User: The target is the transcription factor IIIC gamma subunit from Nannochloropsis gaditana.

Target sequence: MEDSNGAHGRDMEERGERLVKGATRALEQEVVYNMGRAFHQAGLLHMAVPFYQDALTIFDRYQEELRTVDGKGHVTREAAWNLVCIYREGECRELARLVVGRYLRMDRGTGIE

Starting antibody Fv, with its heavy and light chains each numbered sequentially: VH: QVQLKESGPGLVAPSQSLSITCTVSGFSLTSYSVNWIRQPPGKGLEWLGMISTSGETDYNSALKSRLSITKDNSKSQVFLKMNSLQTDDTARYYCARLLTGGYYNRVFDYWGQGTLVTVSA VL: DIQMTQTTSSLSASLGDRVTISCRASHDIIGKLNWYQQKPDGTLKLLIYYAIFLQSGVPSRFSGSGSGTDYSLTISNLEQEDVATYFCQQNYGDTVTFGGGTKLEIK

Co-folded model of the target and the binder:
């Protein structure tokens, strides 16, 4: 819906601010995701989990900011998938299903499990 | 090796301000966020707020108008200030570290011992 | 806000018993549930994070389970040092909230 009393300058400035915030959130997410990947590759699953969960929490809190970053520009699905793998390896099927339902069932898109 | 320790006034009069210092060791405040939690006597735990590695703050909305959290990275200290104390602010006040180096998980892996603050005339 | 309920406020058990402490969330928190132990002197420590993962240094007789809205902490082979109050805490919502606590005593 268009802001009828807004100036184009304010609208453009607000869009620019959202893009910067979105890029910042995606970078923060990538940092924690990479830490999770490092521990996961080392086989230290207990240490990997909190970092993958941080990546998902960034998505949970900042979905709107992350919309300004293309879906390939944030690692939400990658973190969720790796967390599912950890839960499946530990035979925690109910927790894995919750992660799939929350983060991996994308409307109109990238059907994956 | 990771330690947090709260230092506070003990006894404070109503309507005054509370100041508590959390001194940390074994980790850097540039790498971990610190949170404040309190517990009134005989009651449960209440999250107050946090300060991130970059200095960004977040507060319990019910208390936000009275709270200020700051830090000094070089002194390894985090400061809680609460204004306009009343007797129901009597509690043990804790500082706690987040489990990961990020801001977001809100899982508190190391806690200080807590400091009792009594608000009484 | 997401409310966390521990309906049992106090529990007595014998040494060696298996004890289960329950926690219920008002909303599905998708496993974002943590458990803390508070000793009688007031000291707090993390036991379990994200429903099932044991914190470093915590004895393996502690375990966590549950999903959705219903979560449990189990202590097998109860020891004297386990006399404490146990709190659940969710970190899914914007505001962190804790359960009311369950005090565990030895008969």
């Amino acid at each position: 819906m268009e802001d009828s009393n807004g100036a184009h300058g304010r609208d453009m400035e607000e869009r620019g601010e959202r893009l910067v915030k979105g890029a910042t959130r995606a970078l923060e997410q990538e940092v924690v995701y990479n830490m999770g990947r490092a521990f996961h590759q080392a086989g230290l699953l207990h240490m990997a989990v909190p970092f993958y969960q941080d990546a998902l929490t960034i998505f949970d809190r900042y979905q709107e900011e992350l919309r300004t970053v293309d879906g390939k520009g944030h690692v939400t699905r990658e973190a969720a998938w790796n967390l599912v793998c950890i839960y499946r390896e530990g035979e925690c099927r109910e927790l894995a299903r919750l992660v799939v339902g929350r983060y991996l069932r994308m409307d109109r898109g990238t059907g994956i499990e | 090796q990771v330690q947090l320790k709260e230092s506070g006034p003990g006894l404070v009069a109503p309507s005054q301000s509370l100041s508590i210092t959390c001194t940390v060791s074994g980790f850097s405040l540039t790498s971990y966020s610190v949170n404040w939690i309190r517990q009134p006597p005989g009651k449960g735990l209440e999250w107050l707020g946090m300060i991130s590695t970059s200095g960004e703050t977040d507060y319990n909305s019910a208390l936000k108008s009275r709270l200020s959290i700051t830090k000094d990275n070089s002194k390894s200290q985090v400061f809680l200030k609460m204004n306009s104390l009343q007797t129901d602010d009597t509690a043990r006040y804790y500082c706690a570290r987040l489990l990961t180096g990020g801001y977001y998980n809100r899982v508190f892996d190391y806690w200080g011992q807590g400091t009792l603050v009594t608000v009484s005339a | 806000d997401i409310q966390m309920t521990q309906t049992t406020s106090s529990l007595s058990a014998s040494l060696g018993d298996r004890v289960t402490i329950s926690c219920r969330a008002s909303h599905d928190i998708i496993g974002k549930l943590n458990w803390y132990q508070q000793k009688p002197d007031g000291t707090l420590k993390l036991l379990i994070y994200y429903a099932i993962f044991l914190q470093s240094g915590v004895p393996s007789r502690f375990s966590g389970s549950g999903s959705g809205t219903d979560y449990s902490l189990t202590i097998s082979n109860l020891e004297q040092e386990d006399v404490a109050t146990y709190f659940c805490q969710q970190n899914y919502g914007d505001t962190v909230t804790f359960g009311g606590g369950t005090k565990l005593e030895i008969k």

Reply: All structures and binding effects here are computed estimates that only experiments could confirm.

User: The first candidate combines light Gly31Asn and Tyr50Arg. Gly31 grazes target Leu95, and Tyr50 rests against target Pro50 and Gln53. Does it bind more poorly than the start?

Reply: Yes, predicted binding is far poorer, and no reliable bound arrangement emerges. Replacing an aromatic ring with a flexible, charged side chain may undo the packing on target Pro50, though either mutation could be responsible. The start remains the working design.

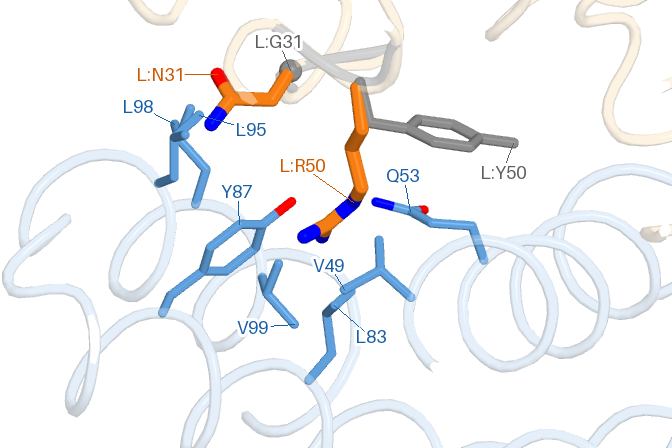
Light Tyr50Arg and Gly31Asn are laid onto the earlier pose near target Val49, Gln53 and Leu95, with old side chains gray, new ones orange and target residues blue. These views use one predicted model apiece and draw its polar contacts as dashes; the discussion ignores those that don't recur across predictions.

User: I only have budget for improvements. Does light Tyr50Ile alone, replacing that same ring against target Pro50 and Gln53, qualify?

Reply: It doesn't; computed binding drops steeply, again without a convincing pose. Hydrophobicity alone seems insufficient here, perhaps because branched isoleucine cannot reproduce the broad face a ring offers to proline.

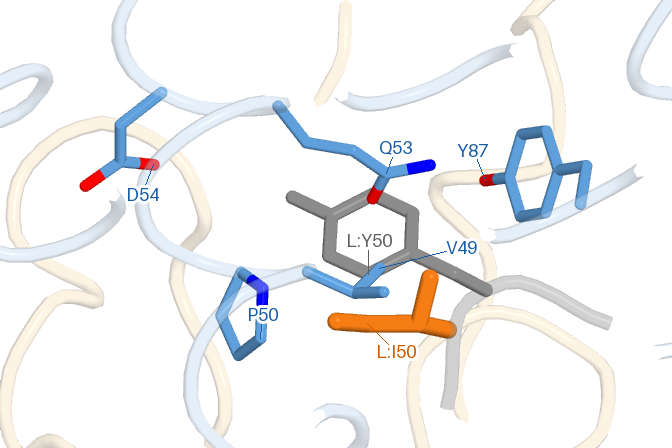
Light Tyr50Ile is shown with target Val49, Pro50 and Gln53.

User: Heavy Tyr104 hydrogen-bonds to target Arg25 and Glu28, bonds through its backbone to Arg61, and lies against Thr57, Ile58 and Tyr62. Light Lys32 hydrogen-bonds to target Thr57 and forms a salt bridge with Asp60. Would heavy Tyr104Leu with light Lys32Ser make a better or worse binder?

Reply: A worse one, by prediction. Leu104 keeps target Ile58 and makes a backbone hydrogen bond to Asp54, while Ser32 only brushes target Gln53. Heavy Leu99 and Thr100 lose their hold on target Pro50. New contacts, including a salt bridge from light Asp28 to target Arg102, apparently cannot replace what the longer polar side chains supply.

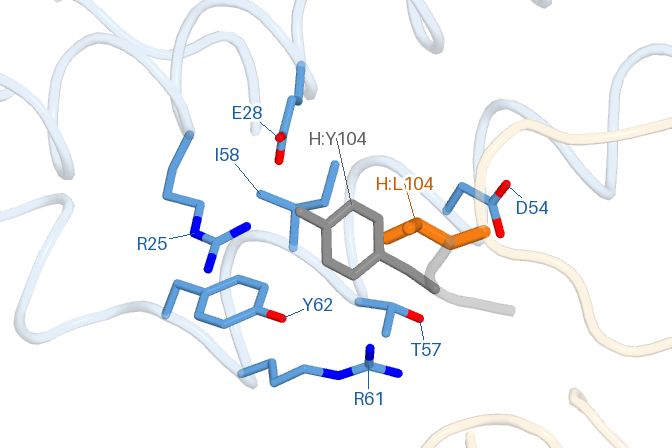
Heavy Tyr104Leu is shown among target Arg25, Glu28, Asp54, Ile58 and Tyr62.

User: Light Tyr49, a framework residue, hydrogen-bonds to the backbone of target His46 and leans on Pro50. Light Asp94 just reaches target Arg61. Where does Tyr49Ile with Asp94Asn land relative to the working design?

Reply: Far below it in the predictions, with no dependable pose. Isoleucine lacks both the ring and the hydroxyl, a plausible cause, but removing the negative charge near target Arg61 may also matter.

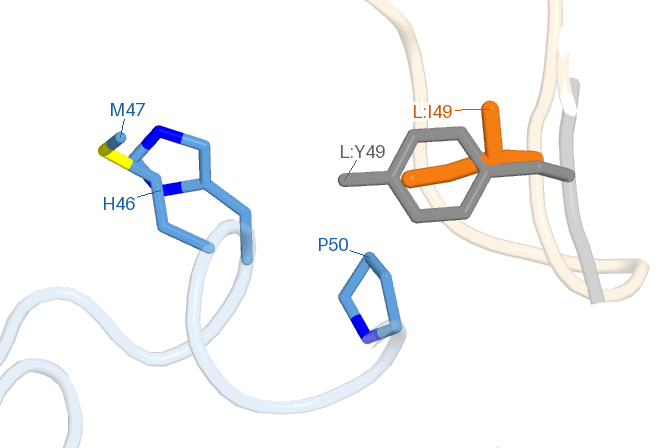
Light Tyr49Ile appears beside target His46, Met47 and Pro50.

User: How does heavy Tyr104Lys look for binding? It replaces the tyrosine that reaches target Arg25 and Glu28 and covers Thr57, Ile58 and Tyr62.

Reply: Unremarkable, with modelled binding about unchanged, so it is not adopted. Lysine keeps the backbone bond to target Arg61 and both touches and hydrogen-bonds to Tyr62, though it sits near the like charge of Arg25. Light Lys32 gains a hydrogen bond to target Gln53. Gains and losses may cancel, suggesting that this ring is replaceable.

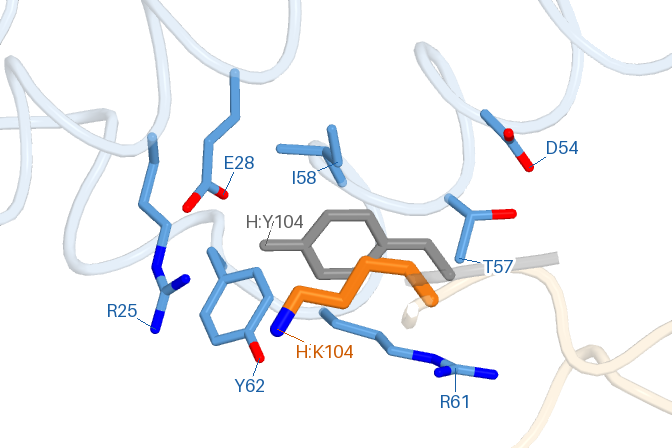
Heavy Tyr104Lys is shown with target Arg25, Glu28, Arg61 and Tyr62.

User: Heavy Leu99 sits against target Pro50, and light Leu54 skims target His46. Does heavy Leu99Arg with light Leu54Ile weaken binding?

Reply: Yes, it is expected to weaken greatly, and the complex has no trustworthy pose. I suspect that a bulky, charged arginine is poorly accommodated against nonpolar proline, but the two mutations are not separated.

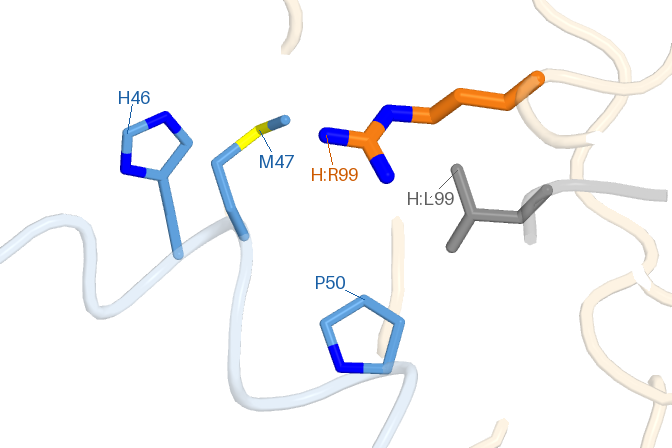
Heavy Leu99Arg appears near target His46, Met47 and Pro50.

User: Heavy Asn105 presses on target Asp54 and hydrogen-bonds to it through both backbone and side chain. Does Asn105Ser earn a place in my budget?

Reply: It does; predicted binding goes up, and this becomes the working design. Serine makes only glancing contact with target Asp54 in this model, while heavy Thr100 gains packing against that aspartate. A smaller residue may let the CDR-H3 loop settle more comfortably, but the contacts alone do not explain the gain.

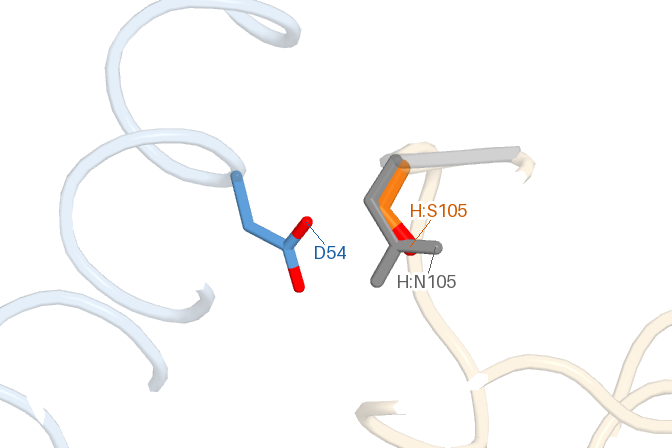
Heavy Asn105Ser is shown beside target Asp54.

User: Light Tyr50 now covers target Val49, Pro50 and Gln53, and light Ile52 nestles against target Tyr87, Cys92 and Leu95. Is the binder better or worse with Tyr50Leu and Ile52Val?

Reply: Worse, as computed. Leu50 loses target Gln53, Val52 loses target Tyr87, and heavy Thr100 lets go of target Asp54. The light chain gains contacts elsewhere, but the smaller side chains probably fill this surface less completely.

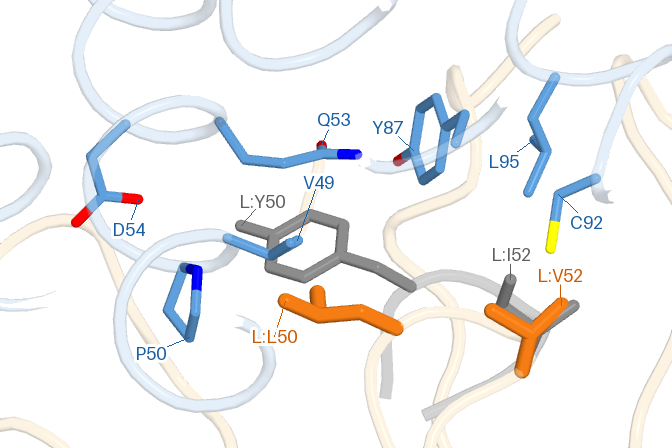
Light Tyr50Leu and Ile52Val are shown with target Pro50, Gln53, Tyr87, Cys92 and Leu95.

User: Where does light Gly31Arg land against the working design? The glycine has only marginal contact with target Leu95.

Reply: Far below it in predicted binding, with no credible pose. Arginine may not fit beside the target's leucines, or the loop may need glycine's backbone freedom. Either would be consistent with the earlier candidate carrying Gly31Asn.

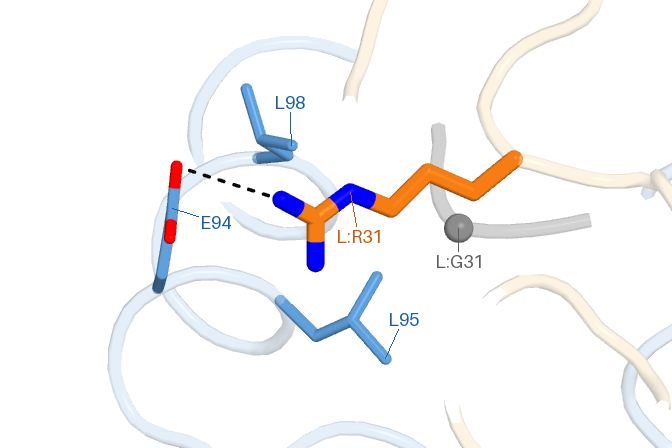
Light Gly31Arg appears near target Glu94, Leu95 and Leu98.

User: How does light Tyr49Asn with Tyr92Phe look? Tyr49 engages the target's His46 backbone and Pro50, and Tyr92 hydrogen-bonds to target Arg102 in the working design.

Reply: Poor; modelled binding deteriorates sharply. Asn49 loses the hydrogen bond and scarcely reaches target Pro50. Phe92 rests on target Arg102 without bonding, and light Ser67 loses target Glu94 and Leu95. Both candidates lacking Tyr49 fare badly, which suggests that it matters, although neither changes it alone.

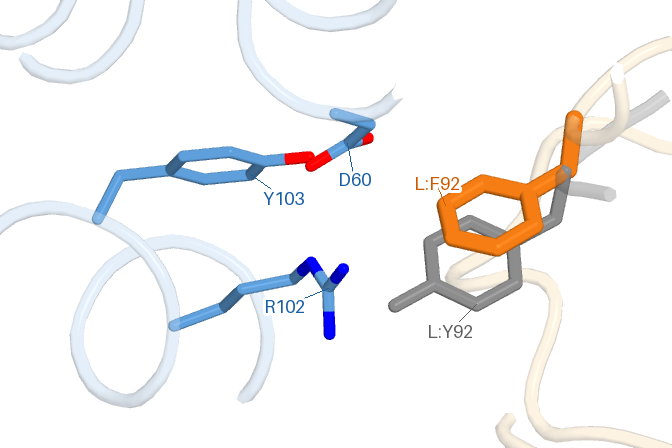
Light Tyr92Phe is shown with target Asp60, Arg102 and Tyr103.

User: Heavy Asp58 forms a salt bridge with target Arg61, and heavy Ser105 lightly touches target Asp54. Does Asp58Glu with Ser105Lys bind more poorly than the working design?

Reply: Yes, far more poorly by prediction, and no pose is well supported. A long lysine may crowd a position that suits serine, while glutamate's extra length could misplace the salt bridge.

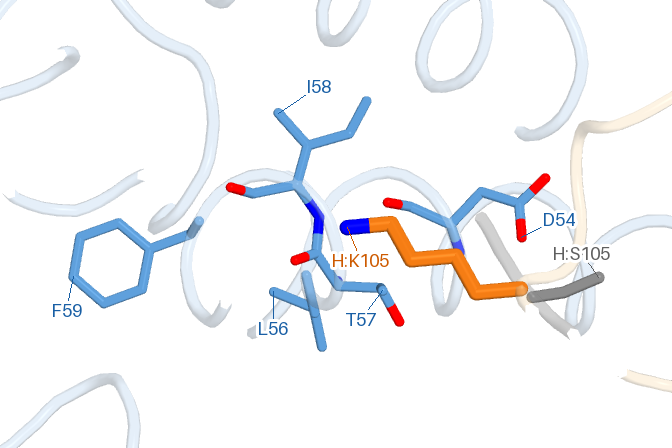
Heavy Ser105Lys is laid onto the earlier pose near target Asp54, Thr57 and Ile58.

User: Light Ala51 grazes target Leu95. Does Ala51Asp qualify as an improvement?

Reply: It doesn't; expected binding falls a long way. Aspartate presses against target Leu95, and heavy Thr100 loses its packing on target Asp54. The closer contact probably costs more than it gives, since a carboxylate beside leucine sheds water without gaining a polar partner.

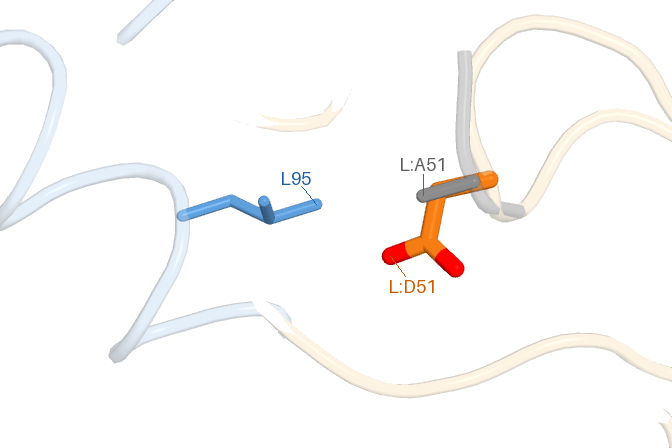
Light Ala51Asp appears beside target Leu95.

User: Light Lys32 bonds to target Thr57 and pairs with Asp60, while light Tyr92 bonds to target Arg102. Do Lys32Arg and Tyr92Leu together make a better or worse binder?

Reply: A better one in the predictions, so both join heavy Asn105Ser in the working design. Arg32 keeps the salt bridge to target Asp60 and trades the Thr57 hydrogen bond for bonds to Gln53 and Tyr103. Leu92 only skims target Asp60 and Arg102, and light Asp94 gains packing on target Arg61. Arginine's broad guanidinium group may link these polar partners better, with leucine perhaps making room, but neither mutation can take the credit alone.

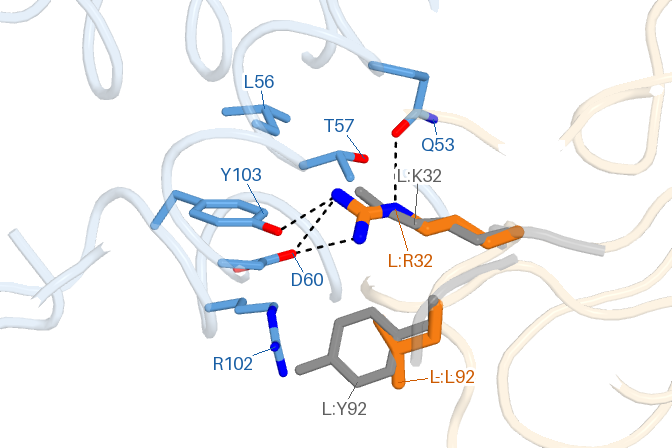
Light Lys32Arg and Tyr92Leu are shown with target Gln53, Thr57, Asp60, Arg102 and Tyr103.

User: Heavy Asp58 pairs with target Arg61, and heavy Tyr103 lies against that arginine and hydrogen-bonds to target Tyr62. How does Asp58Tyr with Tyr103Phe look?

Reply: Poor; computed binding is much weaker. Tyr58 loses the salt bridge and merely brushes target Tyr62. Phe103 gives up the tyrosine's contacts for a backbone bond to target Asp54, and heavy Thr100 loses target Pro50 and Asp54. Removing the charge and hydroxyl together may shift CDR-H3, outweighing some new contacts from light Arg32.

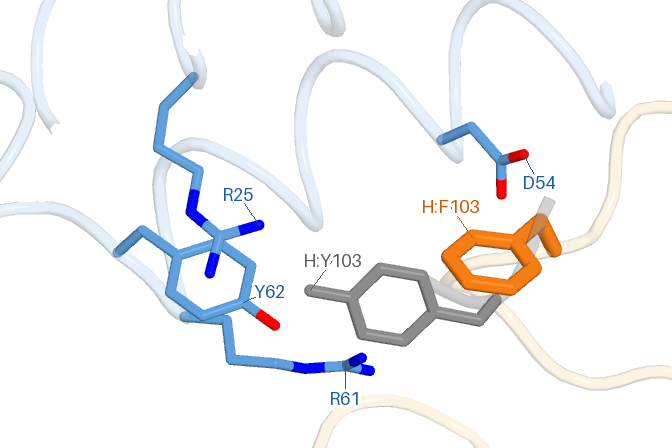
Heavy Tyr103Phe is shown with target Arg25, Asp54, Arg61 and Tyr62.

User: Which design is best overall?

Reply: The one carrying heavy Asn105Ser with light Lys32Arg and Tyr92Leu. It is predicted to bind far better than the start, with a confidently modelled interface in which heavy Ser105 now hydrogen-bonds to target Asp54 and Thr57.

Final sequence: VH: QVQLKESGPGLVAPSQSLSITCTVSGFSLTSYSVNWIRQPPGKGLEWLGMISTSGETDYNSALKSRLSITKDNSKSQVFLKMNSLQTDDTARYYCARLLTGGYYSRVFDYWGQGTLVTVSA VL: DIQMTQTTSSLSASLGDRVTISCRASHDIIGRLNWYQQKPDGTLKLLIYYAIFLQSGVPSRFSGSGSGTDYSLTISNLEQEDVATYFCQQNLGDTVTFGGGTKLEIK

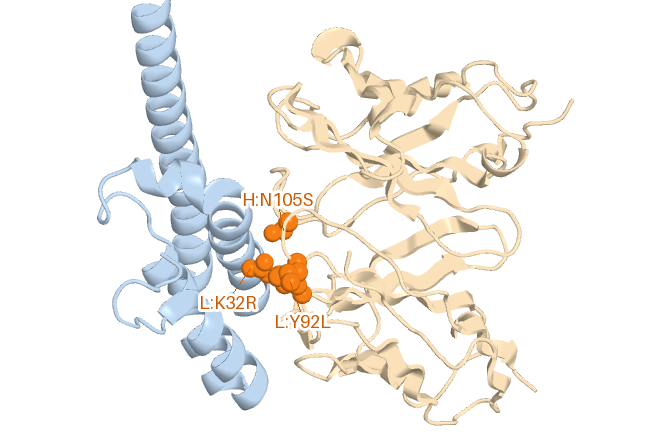
The whole final complex shows the target in pale blue and the binder in pale orange, with side chains that differ from the start as orange spheres.

User: What does this target want from a binder?

Reply: The predictions favor aromatic and nonpolar cover around target Pro50, supplied by light Tyr49 and Tyr50 and heavy Leu99, with heavy Thr100 also bonding to target Asp54. Light Ile52 and Phe53 extend that cover to target Tyr87, and light Ile30 rests on target Leu98. The evidence for a ring is clearest at light position 50.

Along the polar surface, they favor complementary charges and hydrogen bonds: light Arg32, accompanied by Leu92, facing target Asp60, and heavy Asp58, heavy Tyr103 and light Asp94 around target Arg61. Heavy position 105 does best with a small serine, while 104 accepts tyrosine or lysine.

They disfavor bulk or charge at light Gly31 and Ala51 beside target Leu95. With less certainty, because the mutations come in pairs, they also argue against arginine next to target Pro50 and against disturbing the partners of target Arg61.